Researcher: The target is the bacterial ribonuclease VapC: MILLDTCALVFDALAPERLSAEALRAIEEGEENGSLACCDISLWEIAMLVAKGRLDPGTDALSFLKLVLASRVIRPLPITPEIAEISANDALFAHHDPADRIIAATALHHGGPLVTCDQALQTVKGLKIIW

The starting antibody Fv, numbered sequentially along each chain, is: VH: QVQLQQSGPRLVRPSQTLSLTCAISGDSVTNPRSLWSWIRQSPSRGLEWLGRTMYFRQWLNDYAVSVKSRITVNPDTSRNQFTLQLNSVTPEDTALYYCARRRASVELRGFDYWGQGTLVTVSS VL: QSALTQPASVSGSPGQSITISCTGTSSNIGSSDAITWYQQHPDKAPKVLLYYVSKRASGVSSRFSGSKSGNTASLTISGLQAEDQADYHCSSYLGNGSVVFGGGTKLTVL

This is the structural model for those sequences.
Amino acid sequence: MILLDTCALVFDALAPERLSAEALRAIEEGEENGSLACCDISLWEIAMLVAKGRLDPGTDALSFLKLVLASRVIRPLPITPEIAEISANDALFAHHDPADRIIAATALHHGGPLVTCDQALQTVKGLKIIW
Amino acid sequence: QVQLQQSGPRLVRPSQTLSLTCAISGDSVTNPRSLWSWIRQSPSRGLEWLGRTMYFRQWLNDYAVSVKSRITVNPDTSRNQFTLQLNSVTPEDTALYYCARRRASVELRGFDYWGQGTLVTVSS
Amino acid sequence: QSALTQPASVSGSPGQSITISCTGTSSNIGSSDAITWYQQHPDKAPKVLLYYVSKRASGVSSRFSGSKSGNTASLTISGLQAEDQADYHCSSYLGNGSVVFGGGTKLTVL
């Protein structure tokens, strides 16, 4: 399972030139294998970016999110009790915002790599990064 | 480099359909990052966004509430163009009509390319 | 009535600074940083001047600046020049894919 963070979802849909070659290859391989996922908090983050005028997908957030998930067959993963407990671990995440903690905890829990350009997440112990 | 060339009639009678065409060069109507839009301008209302079409995995259309019941924007991929149809026009639809491009992006940059404008008069 | 309120006209002398206001509501300018200013000379299509409140489009002089406070966006032109005589339009992206414009401001350089 390959987990996409919020920036990877947005870049794949709206700015694919900002993906690294490795990130794009991982997204394409994961689509072929049916192994693409995201954390459900990334859906909320995208909706907030659209509402604040920081992201222009050309349509409303609901339509955009449905098409992004369907077109790459991306499975949104829920925040589970186990993921919530991992995300609260200050030894892993002392200086990360709540969304980053939840996304990284989701990747750790499922044991899959996280596609992200966020350099702050590269310091999280045990987290496999693709970028 | 991107150019938008408009065509269509300048006079339309009340109750008829206003139909305008915008031909695209330097870009594609199917470019998933381009929103192909219609905007009109009148002395009484200024600039007014009417709607757009775009291709993102499928064709997506969106229209201003004020005209939603009467408007259609259609792409034509074989001719690399898009059209405006506005039904049941009245003299209040008299305006200078522009086609324009906006980019879907991580940073909103507005309408960066505009057609030359077509003044449409609705009169009997 | 336009969705955003601009003064109908503003005038200034060469070398002066002028400010054009654009007032909306909490549901447009108040909630969104996707605010764009257009300059339109006679018989020409509008062109982007500023976007994202204050970022200048390519080739736009640093004499043009933008800001936002509450429900009001502002365009400031310093060192006014004769070629600045034009119509100025503000716009706001509504987060649902639609765009609203101000009524436009005619700037006269005396």

Modeller: Every structure and every verdict on binding here comes from a computed prediction of the interface, not from a measurement.

Researcher: The first step changes VH arginine 103 to leucine, in CDR-H3. What happens?

Modeller: Computed binding stays about the same, so the starting design remains the parent, the best design so far. Either side chain only grazes target Asp56. Elsewhere, VH Arg33 gains a hydrogen bond to the backbone of target Leu14, and VH Glu107 a salt bridge with target Arg18, without evident benefit.

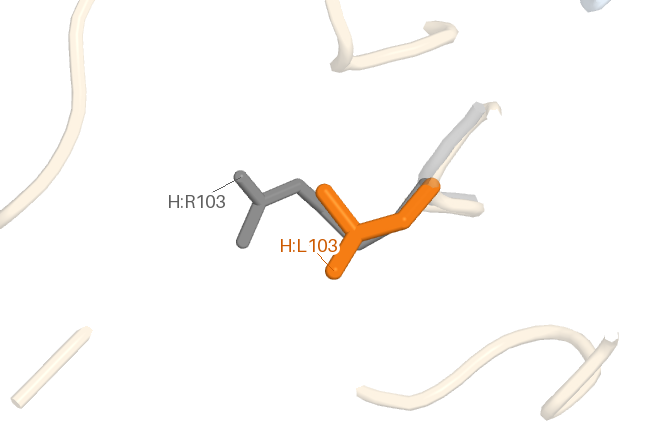
VH arginine 103 to leucine, with the old side chain gray and the new one orange; target residues, blue in close-ups, are too distant to appear here. Here and below, any dashes link polar atoms that lie close in one sampled model; some don't hold up in repeat predictions, and the text doesn't count them.

Researcher: And VH leucine 35 to asparagine, in CDR-H1?

Modeller: Predicted binding is essentially unchanged, and the parent stays. Leucine rests against target Gly58, which the polar asparagine hardly reaches, while VL Asp33 gains packing against target Arg54. The leucine contact seems dispensable.

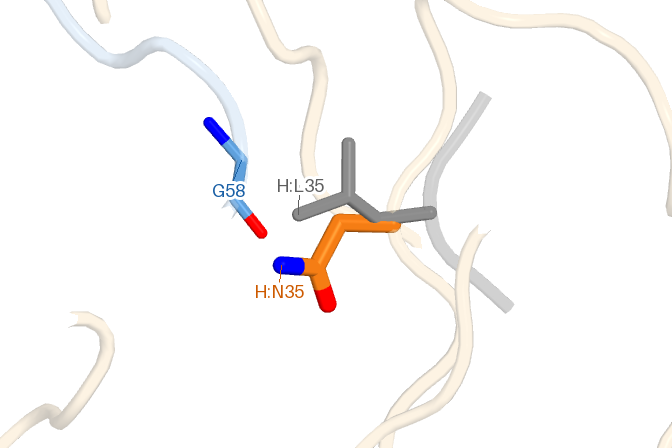
VH leucine 35 to asparagine, beside target Gly58.

Researcher: What about VL glycine 97 to tyrosine, in CDR-L3?

Modeller: That is predicted to impair binding, so glycine stays. It lies at the edge of target Thr59, but the variant has no reliable pose from which to read contacts. A bulky ring may not fit, or the loop may need glycine's flexibility.

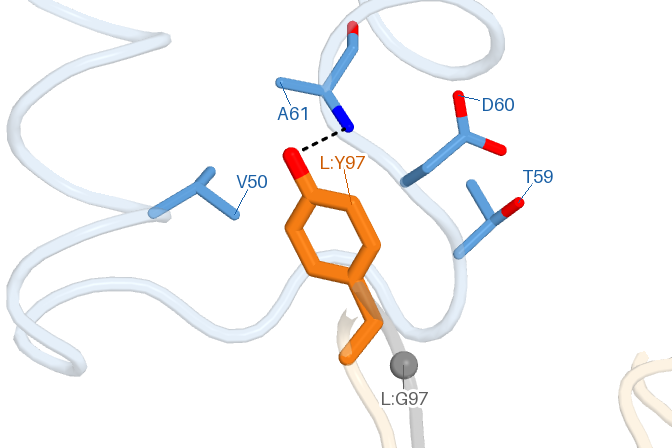
VL glycine 97 to tyrosine, with target Val50, Thr59, Asp60 and Ala61.

Researcher: How does VH arginine 57 to leucine, in CDR-H2, fare?

Modeller: Computed binding goes up, and this variant becomes the parent. Arginine packs against and hydrogen-bonds to target Ser71, but holds its positive charge near target Arg72. Leucine lies against target Leu67, Ala70 and Ser71, so it probably both relieves repulsion and suits this largely nonpolar helical patch. VH Arg33 also picks up target Pro16. The gain comes even though VH Phe56 leaves target Ala13, VH Gln58 leaves target Leu67, and VL Tyr93 loses its hydrogen bond to target Asp56.

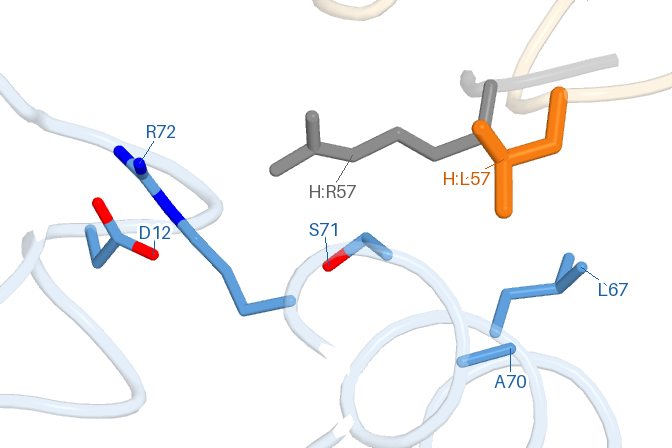
VH arginine 57 to leucine, with target Leu67, Ala70, Ser71 and Arg72.

Researcher: Next is VH leucine 108 to proline, in CDR-H3.

Modeller: This is expected to be a much stronger binder, and it is the new parent. Proline covers the same target loop stretch as leucine, Gly53 through Asp56. The differences lie elsewhere: VH Glu107 gains a backbone-to-backbone hydrogen bond with target Arg54, VH Phe56 reaches target Ser71, and VH Gln58 regains target Leu67. Proline restricts the backbone, and plausibly holds CDR-H3 in a shape that pairs with the target loop.

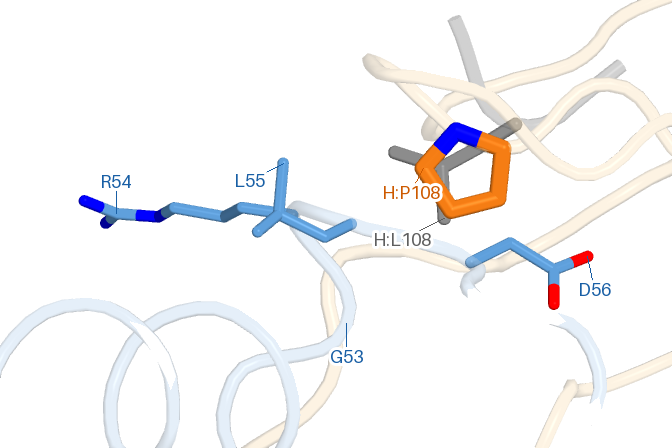
VH leucine 108 to proline, with target Gly53, Arg54, Leu55 and Asp56.

Researcher: What does VL tyrosine 93 to leucine do in CDR-L3?

Modeller: It leaves computed binding about level, so the parent keeps tyrosine. Tyrosine lies against target Asp56 and Pro57 and hydrogen-bonds to the backbone of target Thr59. Leucine keeps only the Asp56 contact. VH Arg102 gains packing against that same aspartate, which may offset the losses.

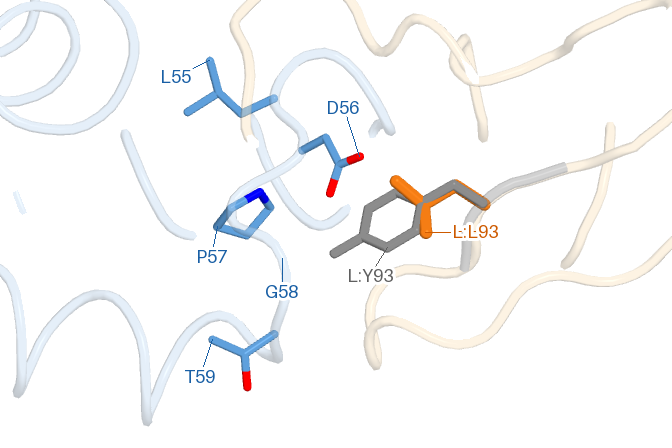
VL tyrosine 93 to leucine, with target Leu55 through Thr59.

Researcher: And VL tyrosine 52 to asparagine, in CDR-L2?

Modeller: Computed binding goes down, and the replacement is dropped. The ring leans on target Arg54, whereas the shorter asparagine finds no lasting contact. Backbone hydrogen bonds from VH Glu107 to target Arg54 and from VL Ala34 to target Gly53 also disappear, as does VL Tyr93's contact with target Pro57. An aromatic face suits arginine's flat, charged end, and may steady the surrounding pairing.

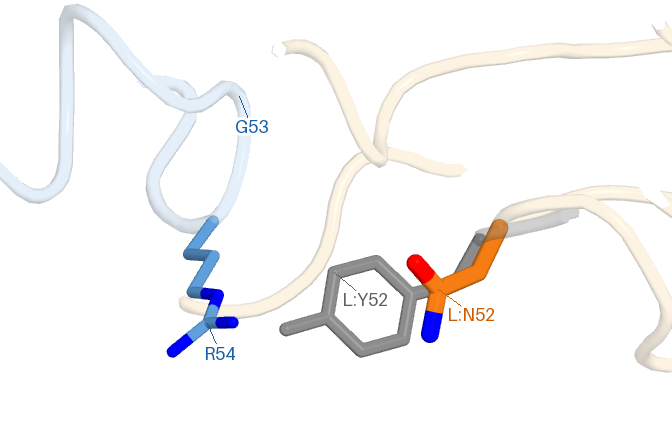
VL tyrosine 52 to asparagine, with target Gly53 and Arg54.

Researcher: What follows from VH arginine 102 to lysine, in CDR-H3?

Modeller: No real change in binding is predicted, and the parent stands. Lysine preserves the salt bridge with target Asp56, while VH Val106 gains contact with target Phe11. Either positive side chain appears to serve.

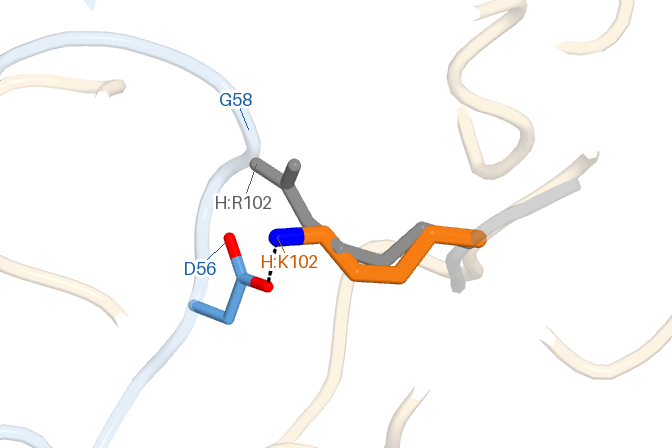
VH arginine 102 to lysine, with target Asp56 and Gly58.

Researcher: The next step combines VH phenylalanine 56 to asparagine with VL serine 31 to arginine, VL tyrosine 52 to glutamine and VL asparagine 96 to lysine.

Modeller: Together they are predicted to impair binding, and none is kept. In CDR-H2, VH Phe56 spans target Phe64, Leu67, Val68 and Ser71; asparagine retains only Leu67. VH Leu57 also loses target Ala70, and VH Gln58 and Leu60 lose target Leu67. VL Gln52 trades packing against target Arg54 for a hydrogen bond to the backbone of target Gly53. VL positions 31 and 96 remain marginal, near target Lys52 and Asp60 respectively. Losing the aromatic rings is a likely cause, but the effects cannot be separated.

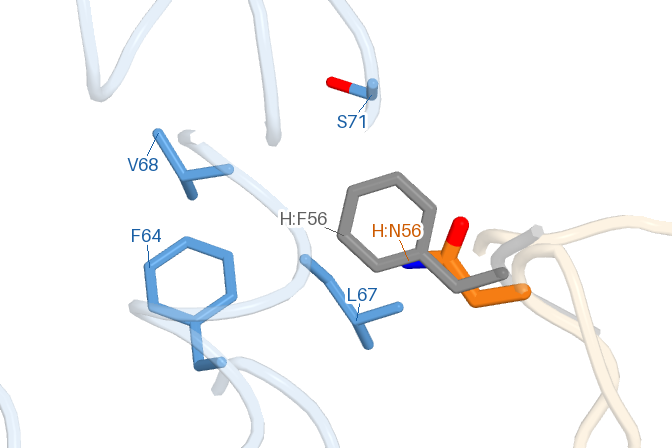
VH phenylalanine 56 to asparagine, with target Phe64, Leu67, Val68 and Ser71.

Researcher: What about VH arginine 103 to alanine?

Modeller: Modelled binding hardly moves, so the parent is unchanged. Alanine, like arginine, only skims target Asp56, and VH Arg33 loses its salt bridge with target Glu17 at no apparent cost. As with leucine earlier, the side chain here seems to matter little.

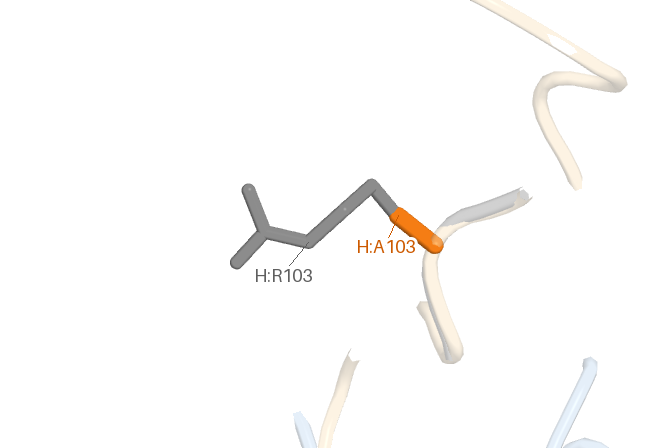
VH arginine 103 to alanine, with no target residue near enough to draw.

Researcher: Now take VH leucine 35 to valine together with VL serine 31 to asparagine, VL serine 32 to asparagine and VL tyrosine 93 to leucine.

Modeller: The combination is predicted to improve binding, and all four pass into the new parent. VH Val35 still rests on target Gly58. In CDR-L1, the asparagines only brush target Ala51 to Gly53, as the serines do. VL Leu93 again keeps target Asp56 and gives up Pro57 and Thr59. Meanwhile VH Arg52 and Met54 settle against target Thr59, the arginine adding a hydrogen bond, while VH Arg33 loses packing against target Leu14 and VL Asp33 against target Arg54. A closer fit around Thr59 may explain the gain, but no single replacement can take credit, and VL Leu93 alone is neutral.

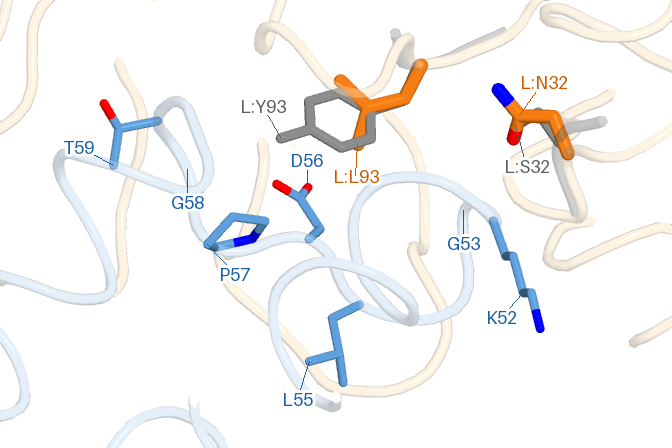
VL tyrosine 93 to leucine and VL serine 32 to asparagine, with target Lys52, Gly53 and Leu55 through Thr59.

Researcher: Another step combines VH arginine 33 to isoleucine, VH arginine 52 to isoleucine, VL leucine 93 to asparagine and VL glycine 97 to aspartate.

Modeller: The result is expected to be a much weaker binder, so the parent stays. In the parent, VH Arg33 touches target Pro16, VH Arg52 hydrogen-bonds to target Thr59 and the Gly58 backbone, VL Leu93 meets target Asp56, and VL Gly97 grazes target Thr59. The variant cannot be placed with confidence. Isoleucine's side chain cannot make those hydrogen bonds, and VL Gly97 already looks sensitive to replacement, but the cause is not isolated.

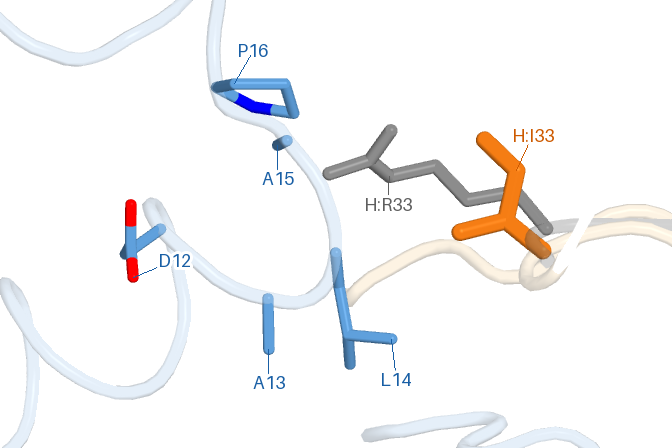
VH arginine 33 to isoleucine, laid onto the parent's pose, with target Asp12 through Pro16.

Researcher: How about VH valine 106 to isoleucine, in CDR-H3?

Modeller: Computed binding holds steady, and valine is retained. Valine sits against target Phe11 and Leu55. Isoleucine keeps Leu55 and exchanges Phe11 for target Val10, Ala15 and Arg18. Both nonpolar side chains seem to fit, and wider contact brings no predicted advantage.

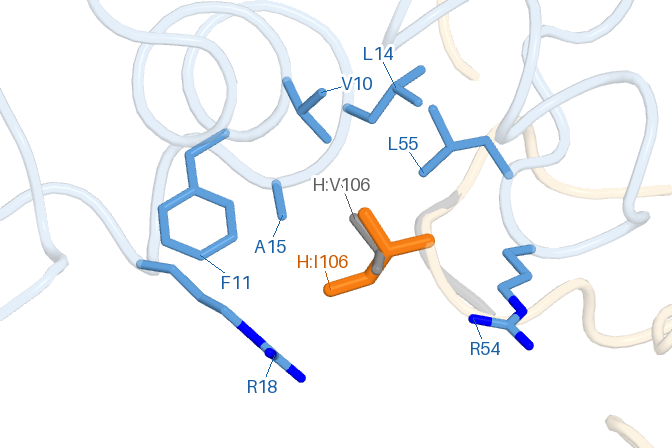
VH valine 106 to isoleucine, with target Val10, Phe11, Ala15, Arg18 and Leu55.

Researcher: And VL glycine 95 to alanine, in CDR-L3?

Modeller: It is expected to bind about as well as the parent, and is not carried forward. Glycine lies loosely beside target Val50, Ala51, Asp60 and Ala61, and alanine adds only a glancing approach to target Thr59. There seems to be room for a methyl group, but little for it to grip.

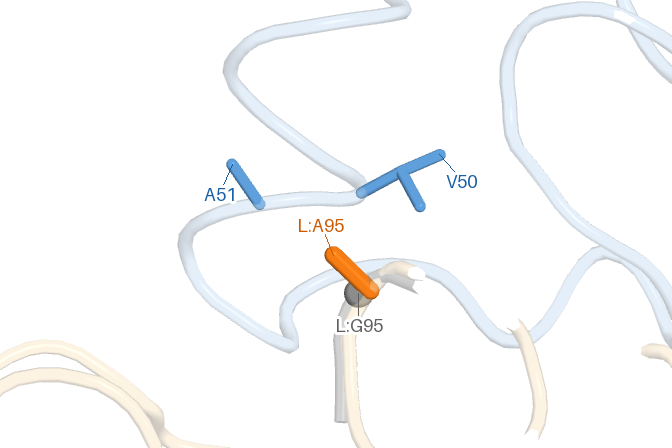
VL glycine 95 to alanine, with target Val50 and Ala51.

Researcher: What happens with VH arginine 102 to aspartate?

Modeller: Computed binding goes down sharply, and arginine stays. In the parent it packs against target Asp56, forms a salt bridge with it and hydrogen-bonds to the backbone of target Gly58. The variant has no trustworthy pose, but aspartate would presumably set one negative charge against another. Since lysine is tolerated, charge is the likely explanation.

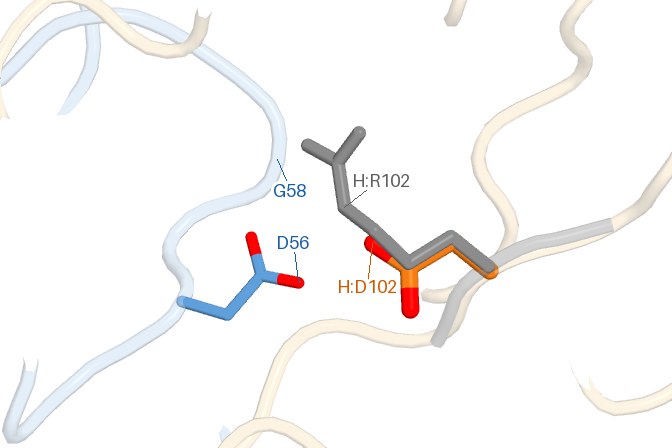
VH arginine 102 to aspartate, laid onto the parent's pose, with target Asp56 and Gly58.

Researcher: Which design comes out best overall?

Modeller: The one carrying VH Val35, Leu57 and Pro108 with VL Asn31, Asn32 and Leu93. It has a confidently modelled interface and is expected to be a much stronger binder than the start: VH: QVQLQQSGPRLVRPSQTLSLTCAISGDSVTNPRSVWSWIRQSPSRGLEWLGRTMYFLQWLNDYAVSVKSRITVNPDTSRNQFTLQLNSVTPEDTALYYCARRRASVEPRGFDYWGQGTLVTVSS VL: QSALTQPASVSGSPGQSITISCTGTSSNIGNNDAITWYQQHPDKAPKVLLYYVSKRASGVSSRFSGSKSGNTASLTISGLQAEDQADYHCSSLLGNGSVVFGGGTKLTVL

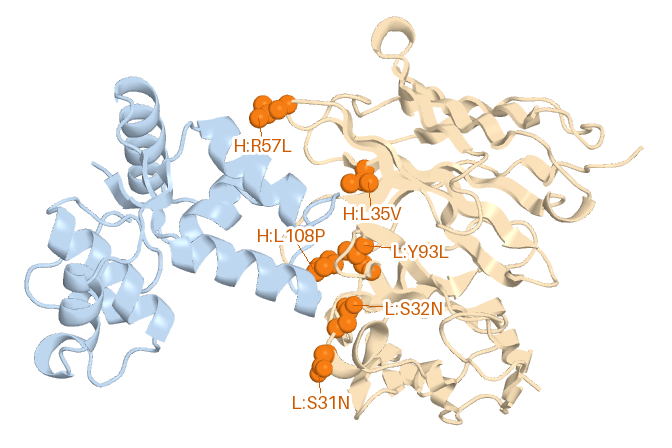
The whole final complex, with the target pale blue, the binder pale orange and side chains that differ from the start as orange spheres.

Researcher: What does this target want from a binder?

Modeller: The predictions favor a grip on both the target loop from Gly53 to Thr59 and the helix from Phe64 to Ser71. At the loop, they favor a positive side chain at VH 102 facing target Asp56, proline at VH 108 beside the backbone pairing, and tyrosine at VL 52 against target Arg54. At the helix, they favor nonpolar leucine at VH 57. An aromatic ring at VH 56 and a hydrogen-bonding arginine at VH 52 also look useful, though that evidence comes from combined replacements.

VH 35, 103 and 106 and VL 93 and 95 tolerate the single replacements tried. The predictions argue against a negative charge at VH 102, arginine at VH 57 near target Arg72, a short polar side chain at VL 52, and a bulky ring in place of VL Gly97.